# Reading the interface of a minibinder against a Sphingobium PepSY protein

Target, a PepSY domain-containing protein from Sphingobium: MRFGMFMMTAAVCAATSVSSAALAVSDPLSFEKLERGYQWTGDTDSAKAALTQAIPPGTSFWTALDILKAAGAQCVGDIHDPSLAHCTYSERITINDYHPADAVWEVCIRLQDGSATSLVLDREVDER

Starting binder, 69 residues: QHHLTRAERQRLMRERLREIRRLLREVFKAMMARAAEERGPAAGLTASQERQMREFAQSIVDQLIAEYQ

Backbone model:
């Protein structure tokens, strides 16, 4: 039958399956996708989890900014405290099918010893 | 701000800028120490890291200048 024929062709070379950690691929953080998720759930809990997974505590400052910029944000330093950074994503939305507004996502990053030590995510709607 | 003269706004801006530069030096010193921990004391910053530091500092300076215009 068909099962017996599969067993005869399995030539198993010595497989070096040593480092599967390099095979772990997660979807890149994307604020556009976070906004779609918010439209479904009405809260930011999944977005906060995704942010922490993409930028765990202790991530270097440079890596954190690269991830947030690649996610679609523009990042600037805080005017009062250079140990803070603000990364902002804005998307045009329509409320009730005819009211233009902007959905605004902001991540505030606290920098300590060259690392992102805390990230605070917020979403607001700016009605036009 | 609207009742300050141009000279007064420029003086306040320069004082603010000096303080921000002082604080930025401490932030950048910490970033360089982190890079030395990760790659060794002789490694220095990559070109990308140097660019990011300049852009970060410039973003603060640009915001400050805009506030005092």
């Amino acid at each position: 039958m068909r099962f017996g024929m599969f067993m005869m062709t399995a030539a198993v070379c010595a497989a070096t399956s040593v480092s599967s950690a390099a095979l772990a691929v997660s979807d890149p953080l994307s604020f556009e996708k976070l906004e779609r998720g918010y439209q479904w759930t009405g809260d930011t809990d999944s977005a906060k989890a995704a942010l922490t997974q993409a930028i765990p505590p202790g991530t270097s400052f440079w890596t954190a900014l690269d991830i947030l910029k690649a996610a679609g944000a523009q990042c600037v330093g805080d005017i009062h405290d250079p140990s803070l950074a603000h990364c902002t994503y804005s998307e045009r939305i329509t409320i009730n099918d005819y009211h233009p507004a902007d959905a605004v996502w902001e991540v505030c990053i606290r920098l300590q010893d060259g690392s992102a030590t805390s990230l605070v995510l917020d979403r607001e709607v700016d009605e036009r | 701000q609207h009742h300050l003269t141009r000279a007064e706004r420029q003086r306040l801006m320069r004082e603010r800028l000096r303080e921000i530069r002082r604080l930025l030096r401490e932030v950048f010193k910490a970033m360089m120490a982190r890079a030395a921990e990760e790659r060794g004391p002789a490694a220095g910053l990559t070109a990308s890291q140097e660019r990011q530091m300049r852009e970060f500092a410039q973003s603060i300076v640009d915001q400050l200048i805009a506030e005092y215009q």

The site on the target includes a helix carrying Phe61, Trp62, Asp66 and Lys69, strands carrying Val76, Gly77, Leu84 and Ala85, and loops around Gly58, Ile79, Pro82 and Gly114. The binder meets it with two helices, and its starting sequence is our first lead. All structures and binding effects here are computed predictions, not measurements.

## 1. F56L

Phe56, in the binder's second helix, rests against the target's Phe61, Gly77 and Ala85. Would you keep the F56L mutant or drop it?

Result: Drop it; predicted binding suffers badly. No reliable pose emerges, but leucine may be too small to replace the aromatic ring.

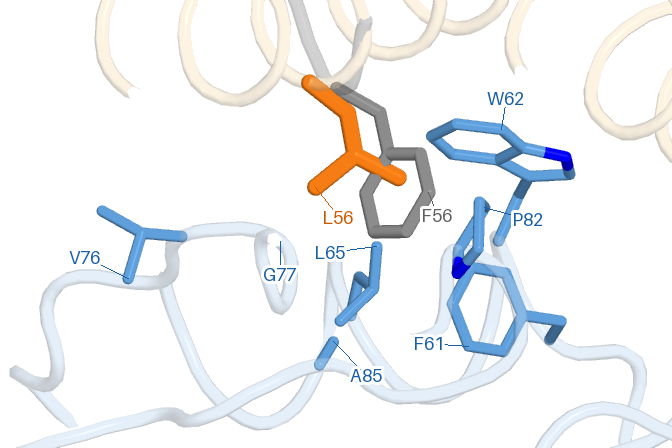
F56L near target Phe61, Gly77 and Ala85, with the old side chain gray, the new one orange and target residues blue. The close-ups each come from a single predicted structure, whose polar contacts are dashed; the text goes by what most predictions agree on, which may be fewer bonds.

## 2. Q49L

The binder's Gln49, also in helix 2, lies against target Trp62. Would you classify Q49L as affinity-enhancing, affinity-reducing or neutral?

Result: Strongly affinity-reducing, by prediction. The mutant's placement is uncertain, so contacts cannot tell us why.

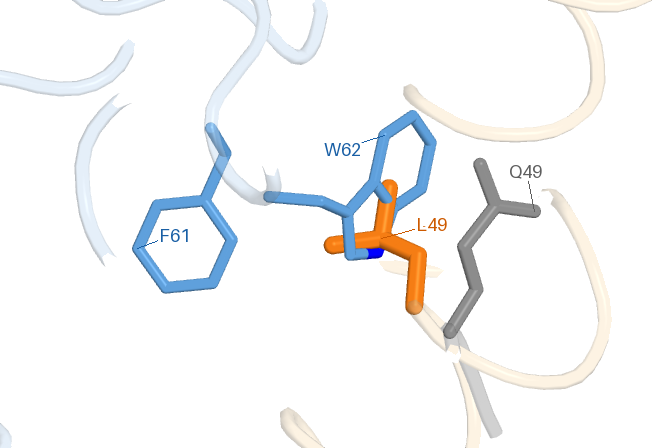
Q49L, laid onto the earlier pose, beside target Phe61 and Trp62.

## 3. L64Y

Near the end of helix 2, Leu64 touches target Ile79. Is the L64Y mutant a stronger binder?

Result: No, it is predicted to be weaker. Tyrosine may be too bulky here, though there is no dependable pose to check.

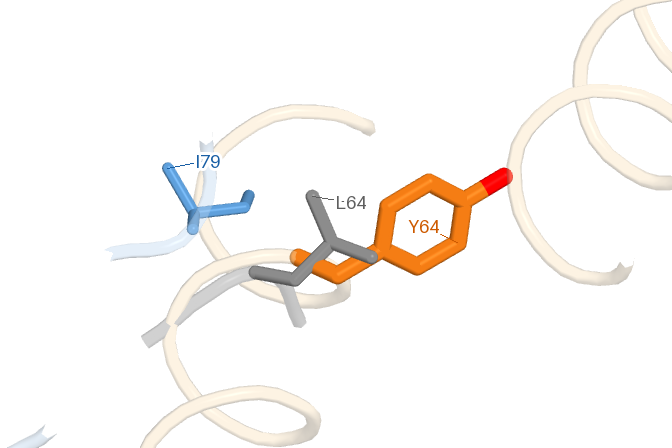
L64Y beside target Ile79.

## 4. M31A

Met31, in the binder's first helix, contacts target Phe61 and Trp62. Does the binder bind better with M31A?

Result: Yes, modelled binding is better, and this mutant becomes the current lead. Ala31 still touches Trp62, and its short side chain may fit more easily beside that large ring.

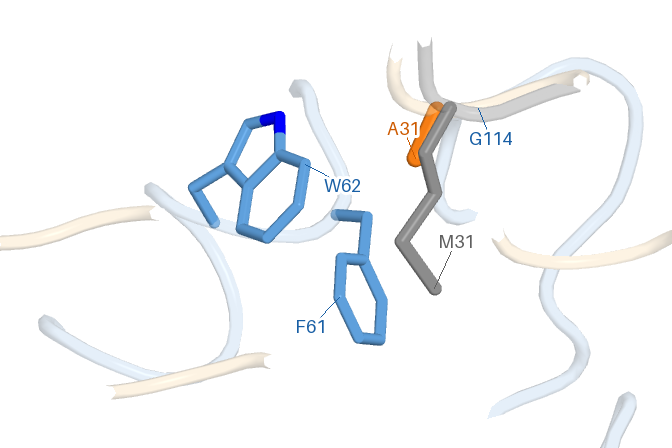
M31A beside target Phe61 and Trp62.

## 5. R16K+F56M

In the current lead, Arg16 of helix 1 only grazes target Ile79 and His80, while Phe56 meets target Phe61, Val76, Gly77 and Ala85. True or false: R16K+F56M would boost affinity?

Result: False; computed affinity drops sharply, with no trustworthy pose. Given F56L, we might suspect the lost ring, but the two changes cannot be separated.

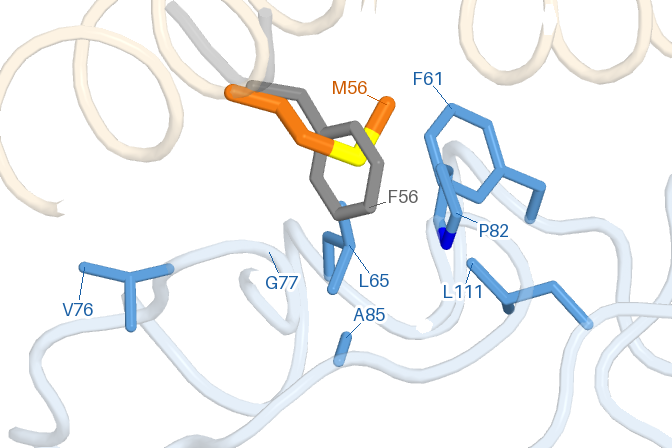
F56M, laid onto the earlier pose, among target Phe61, Val76, Gly77 and Ala85.

## 6. Q49R+S59A

Gln49 leans on target Trp62. Further along helix 2, Ser59 touches target Val76 and hydrogen-bonds to the Gly77 backbone. Would you keep Q49R+S59A or drop it?

Result: Drop it; binding is expected to suffer greatly. The pose is unresolved. Alanine has no hydroxyl to offer Gly77, although the arginine could also be responsible.

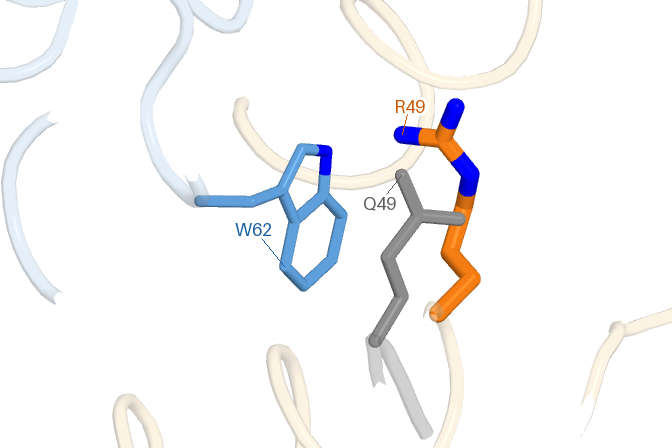
Q49R, laid onto the earlier pose, beside target Trp62.

## 7. I60R

Ile60 of helix 2 sits against target Gly77 and Pro82. Is I60R affinity-enhancing, affinity-reducing or neutral?

Result: Affinity-reducing, by a wide predicted margin. No convincing complex appears; a long, charged side chain probably suits this close, nonpolar contact poorly.

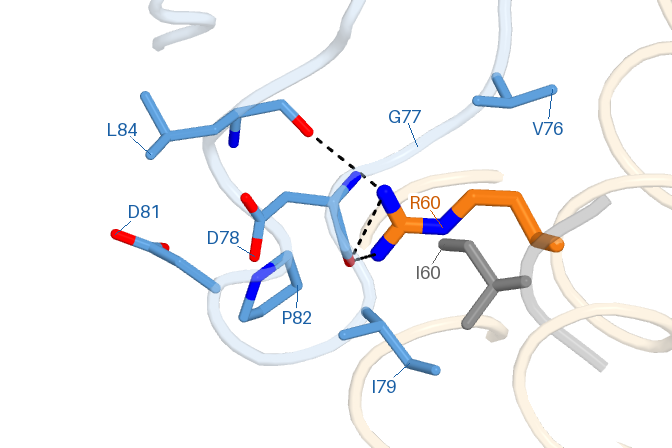
I60R near target Gly77, Ile79 and Pro82.

## 8. Q49D+S59I

Return to Gln49, against target Trp62, and Ser59, against target Val76 and Gly77. Is Q49D+S59I a stronger binder?

Result: No, it is modelled as far weaker, with no settled pose. Isoleucine may crowd the target strand while removing serine's hydrogen bond, but aspartate's share of the loss is unknown.

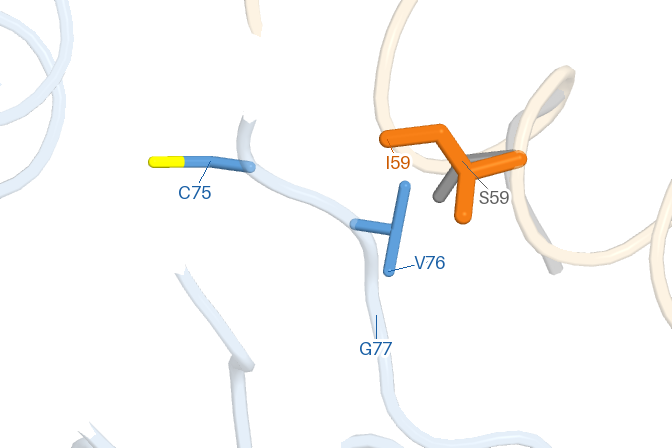
S59I, laid onto the earlier pose, beside target Cys75, Val76 and Gly77.

## 9. A30G+L64I

Ala30 in helix 1 touches target Asp113, and Leu64 touches target Ile79. Does the binder bind better with A30G+L64I?

Result: Yes, far better in the prediction, and both changes join M31A in the current lead. Gly30 just brushes target Asp113 and Gly114, while Ile64 stays against Ile79. These contacts do not explain so large a gain, and neither change can claim it alone.

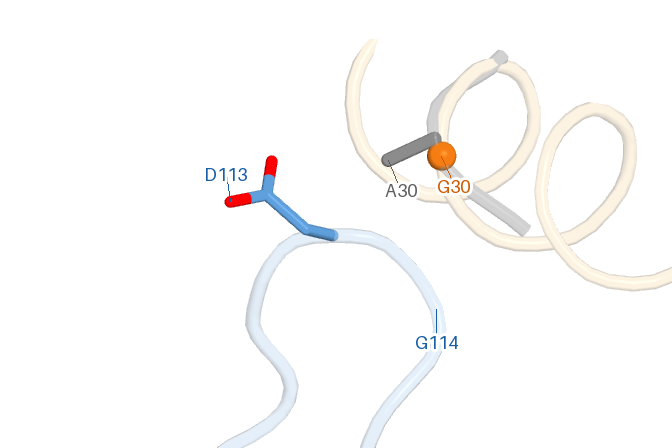
A30G beside target Asp113 and Gly114.

## 10. V27N

Val27 of helix 1 nestles against target Pro82 and Ser83. True or false: V27N would raise affinity?

Result: False; predicted affinity falls steeply. Asn27 hydrogen-bonds to the Pro82 backbone, but valine's packing goes, and binder Phe56 loses contact with target Leu111. The new bond apparently cannot repay the lost nonpolar fit.

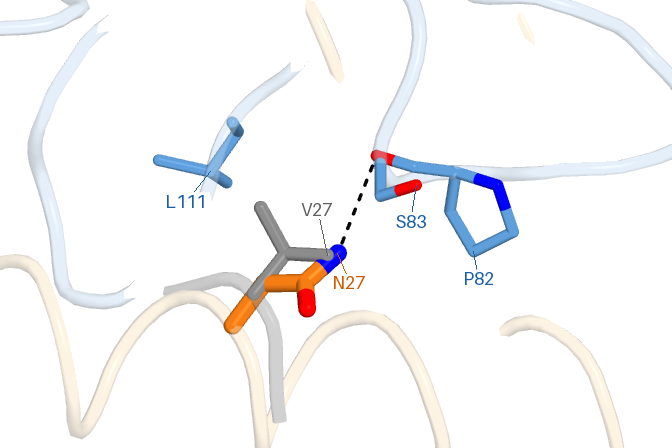
V27N with target Pro82, Ser83 and Leu111.

## 11. R34N

From helix 1, Arg34 hydrogen-bonds to the target's Gly58 backbone and Ser115, and lies against its Ser60 and Gly114. Would you keep R34N or drop it?

Result: Drop it; computed binding suffers. Asn34 touches only Gly114, bonding to its backbone. It seems too short to span the site as arginine does.

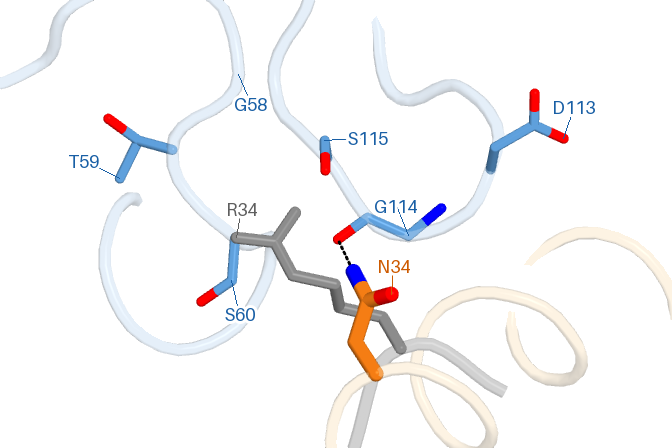
R34N among target Gly58, Ser60, Gly114 and Ser115.

## 12. R16H+F56Y

Arg16 now hydrogen-bonds to target His80 and the Ile79 backbone. Phe56 contacts target Phe61, Val76, Gly77, Ala85 and Leu111. Is R16H+F56Y a stronger binder?

Result: Yes, it is predicted to be stronger and becomes the current lead. Tyr56 keeps those contacts except Leu111 and adds hydrogen bonds to the target backbone at Pro82 and Leu84. His16 touches Ile79 and bonds to its backbone, giving up His80, which binder Ile20 now meets. The tyrosine hydroxyl plausibly helps by anchoring the ring, but histidine may contribute too.

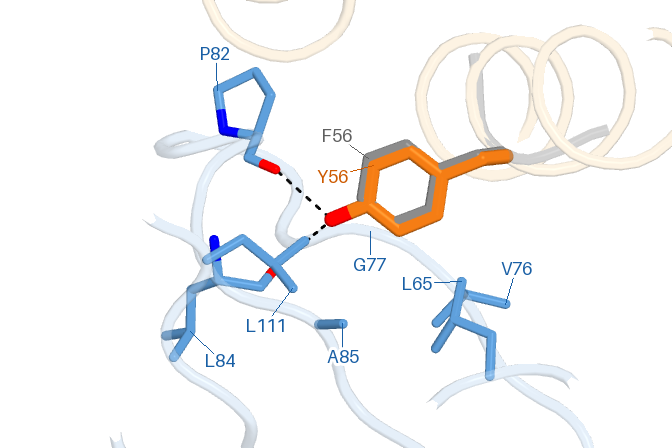
F56Y among target Val76, Gly77, Pro82, Leu84 and Ala85.

## 13. H16Y+Q49W

The binder's His16 engages target Ile79, and its Gln49 meets target Trp62. How would you classify H16Y+Q49W: affinity-enhancing, affinity-reducing or neutral?

Result: Severely affinity-reducing in the model. Either larger ring might be hard to accommodate, but without a credible pose the cause stays open.

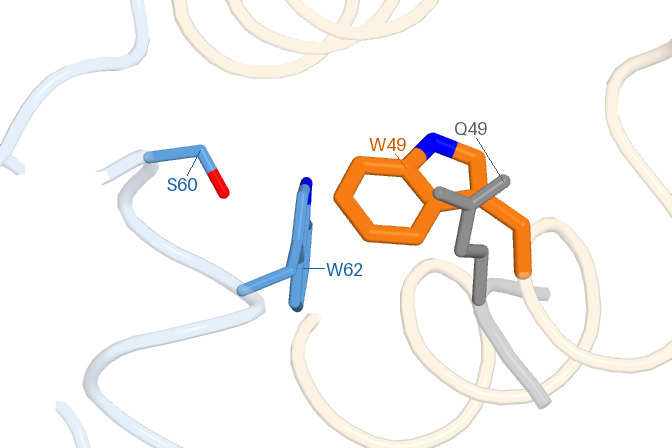
Q49W beside target Ser60 and Trp62.

## 14. A31S+Y56F

Ala31 now touches target Phe61 and Trp62, and its backbone hydrogen-bonds to Trp62. Tyr56 supplies ring packing and bonds to target Pro82 and Leu84. Does the binder bind better with A31S+Y56F?

Result: No, predicted binding is worse. Ser31 hydrogen-bonds to Trp62 but loses alanine's packing. Phe56 trades target Val76 for Trp62 and lacks tyrosine's backbone bonds. Binder Gln63 picks up Val76, while binder Glu55 loses its salt bridge to target Lys69. Any of these losses could matter.

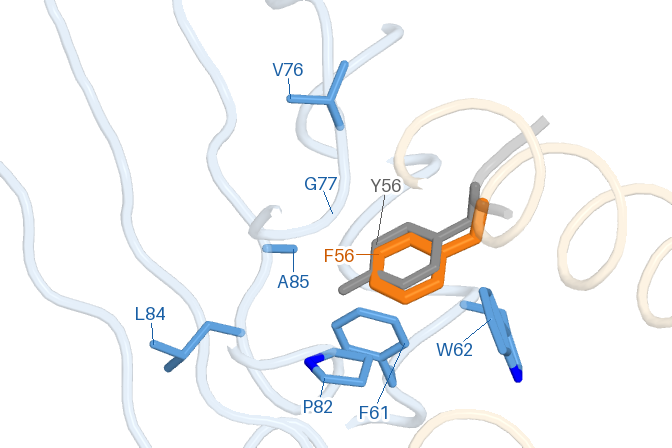
Y56F among target Phe61, Trp62, Pro82 and Leu84.

## 15. A31G+A35P

Ala31 rests on target Phe61 and Trp62, while Ala35, a turn further along helix 1, hardly reaches Trp62. True or false: A31G+A35P would boost affinity?

Result: False; expected affinity plunges, and the binder cannot be placed reliably. Glycine removes a methyl group and proline disrupts helical hydrogen bonding, so both packing and helix stability may suffer.

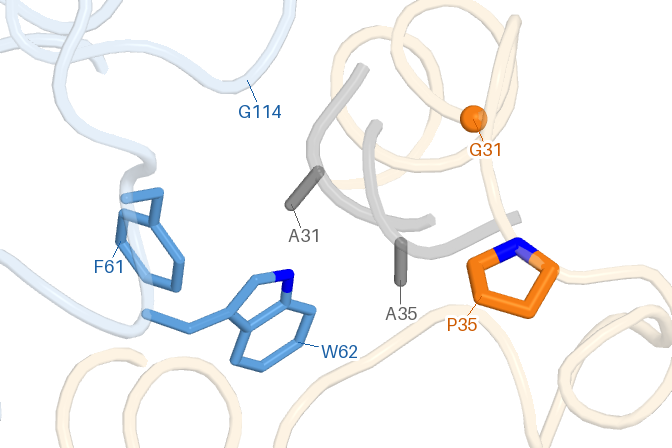
A31G+A35P, laid onto the earlier pose, near target Phe61, Trp62 and Gly114.

## 16. A31S+Q52S

Like Ala31, Gln52 of helix 2 touches target Trp62, and it also hydrogen-bonds to target Asp66. Would you keep A31S+Q52S or drop it?

Result: Drop it; modelled binding suffers. Ser31 again bonds to Trp62 without alanine's packing, and Ser52 retains Trp62 but misses Asp66. Binder Tyr56 gains Trp62, yet it and Ser59 lose target Val76, and the salt bridge to target Lys69 disappears. Together the changes may shift how helix 2 sits.

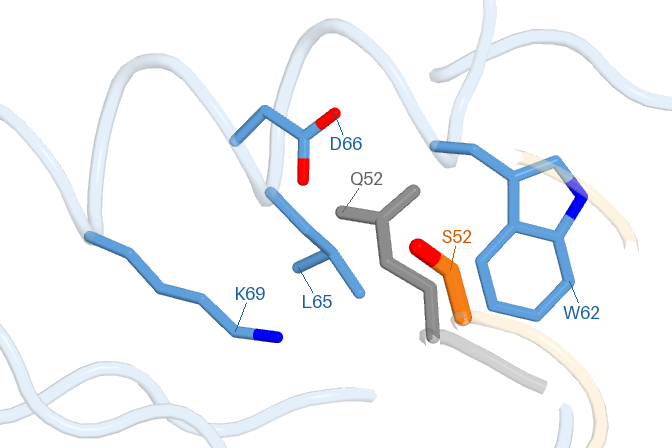
Q52S near target Trp62, Asp66 and Lys69.

## What the target wants from a binder

The best design carries R16H+A30G+M31A+F56Y+L64I. It is predicted to bind far better than the start, with a confidently modelled interface.

Final binder: QHHLTRAERQRLMREHLREIRRLLREVFKGAMARAAEERGPAAGLTASQERQMREYAQSIVDQIIAEYQ

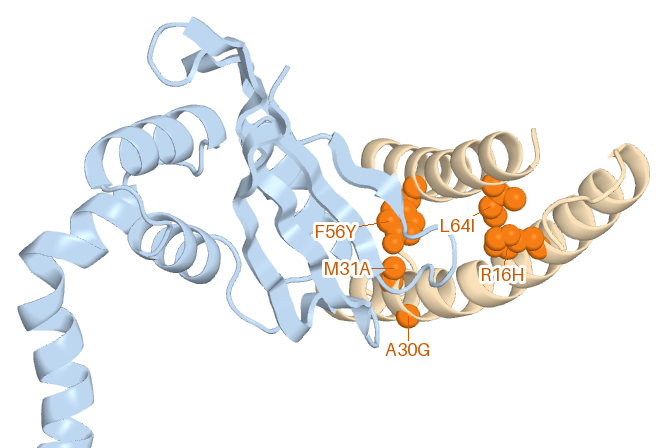
The final complex, with the target pale blue, the binder pale orange and side chains that differ from the start as orange spheres.

On the binder's second helix, the predictions favor an aromatic ring at 56, with tyrosine also able to bond to the target backbone. They favor retaining Ser59 and Ile60 against target Gly77, and Gln49 and Gln52 against target Trp62.

On the first helix, they favor nonpolar Val27 against target Pro82, small Ala31 beside target Trp62, and long Arg34 reaching target Gly58 and Ser115. Gly30 with Ile64, and His16 with Tyr56, are supported as pairs.

They disfavor leucine at binder positions 49 or 56, arginine at 60, tyrosine at 64, asparagine at 27 or 34, and glycine at 31 combined with proline at 35. Overall, new hydrogen bonds appear most useful when the packing around them is preserved.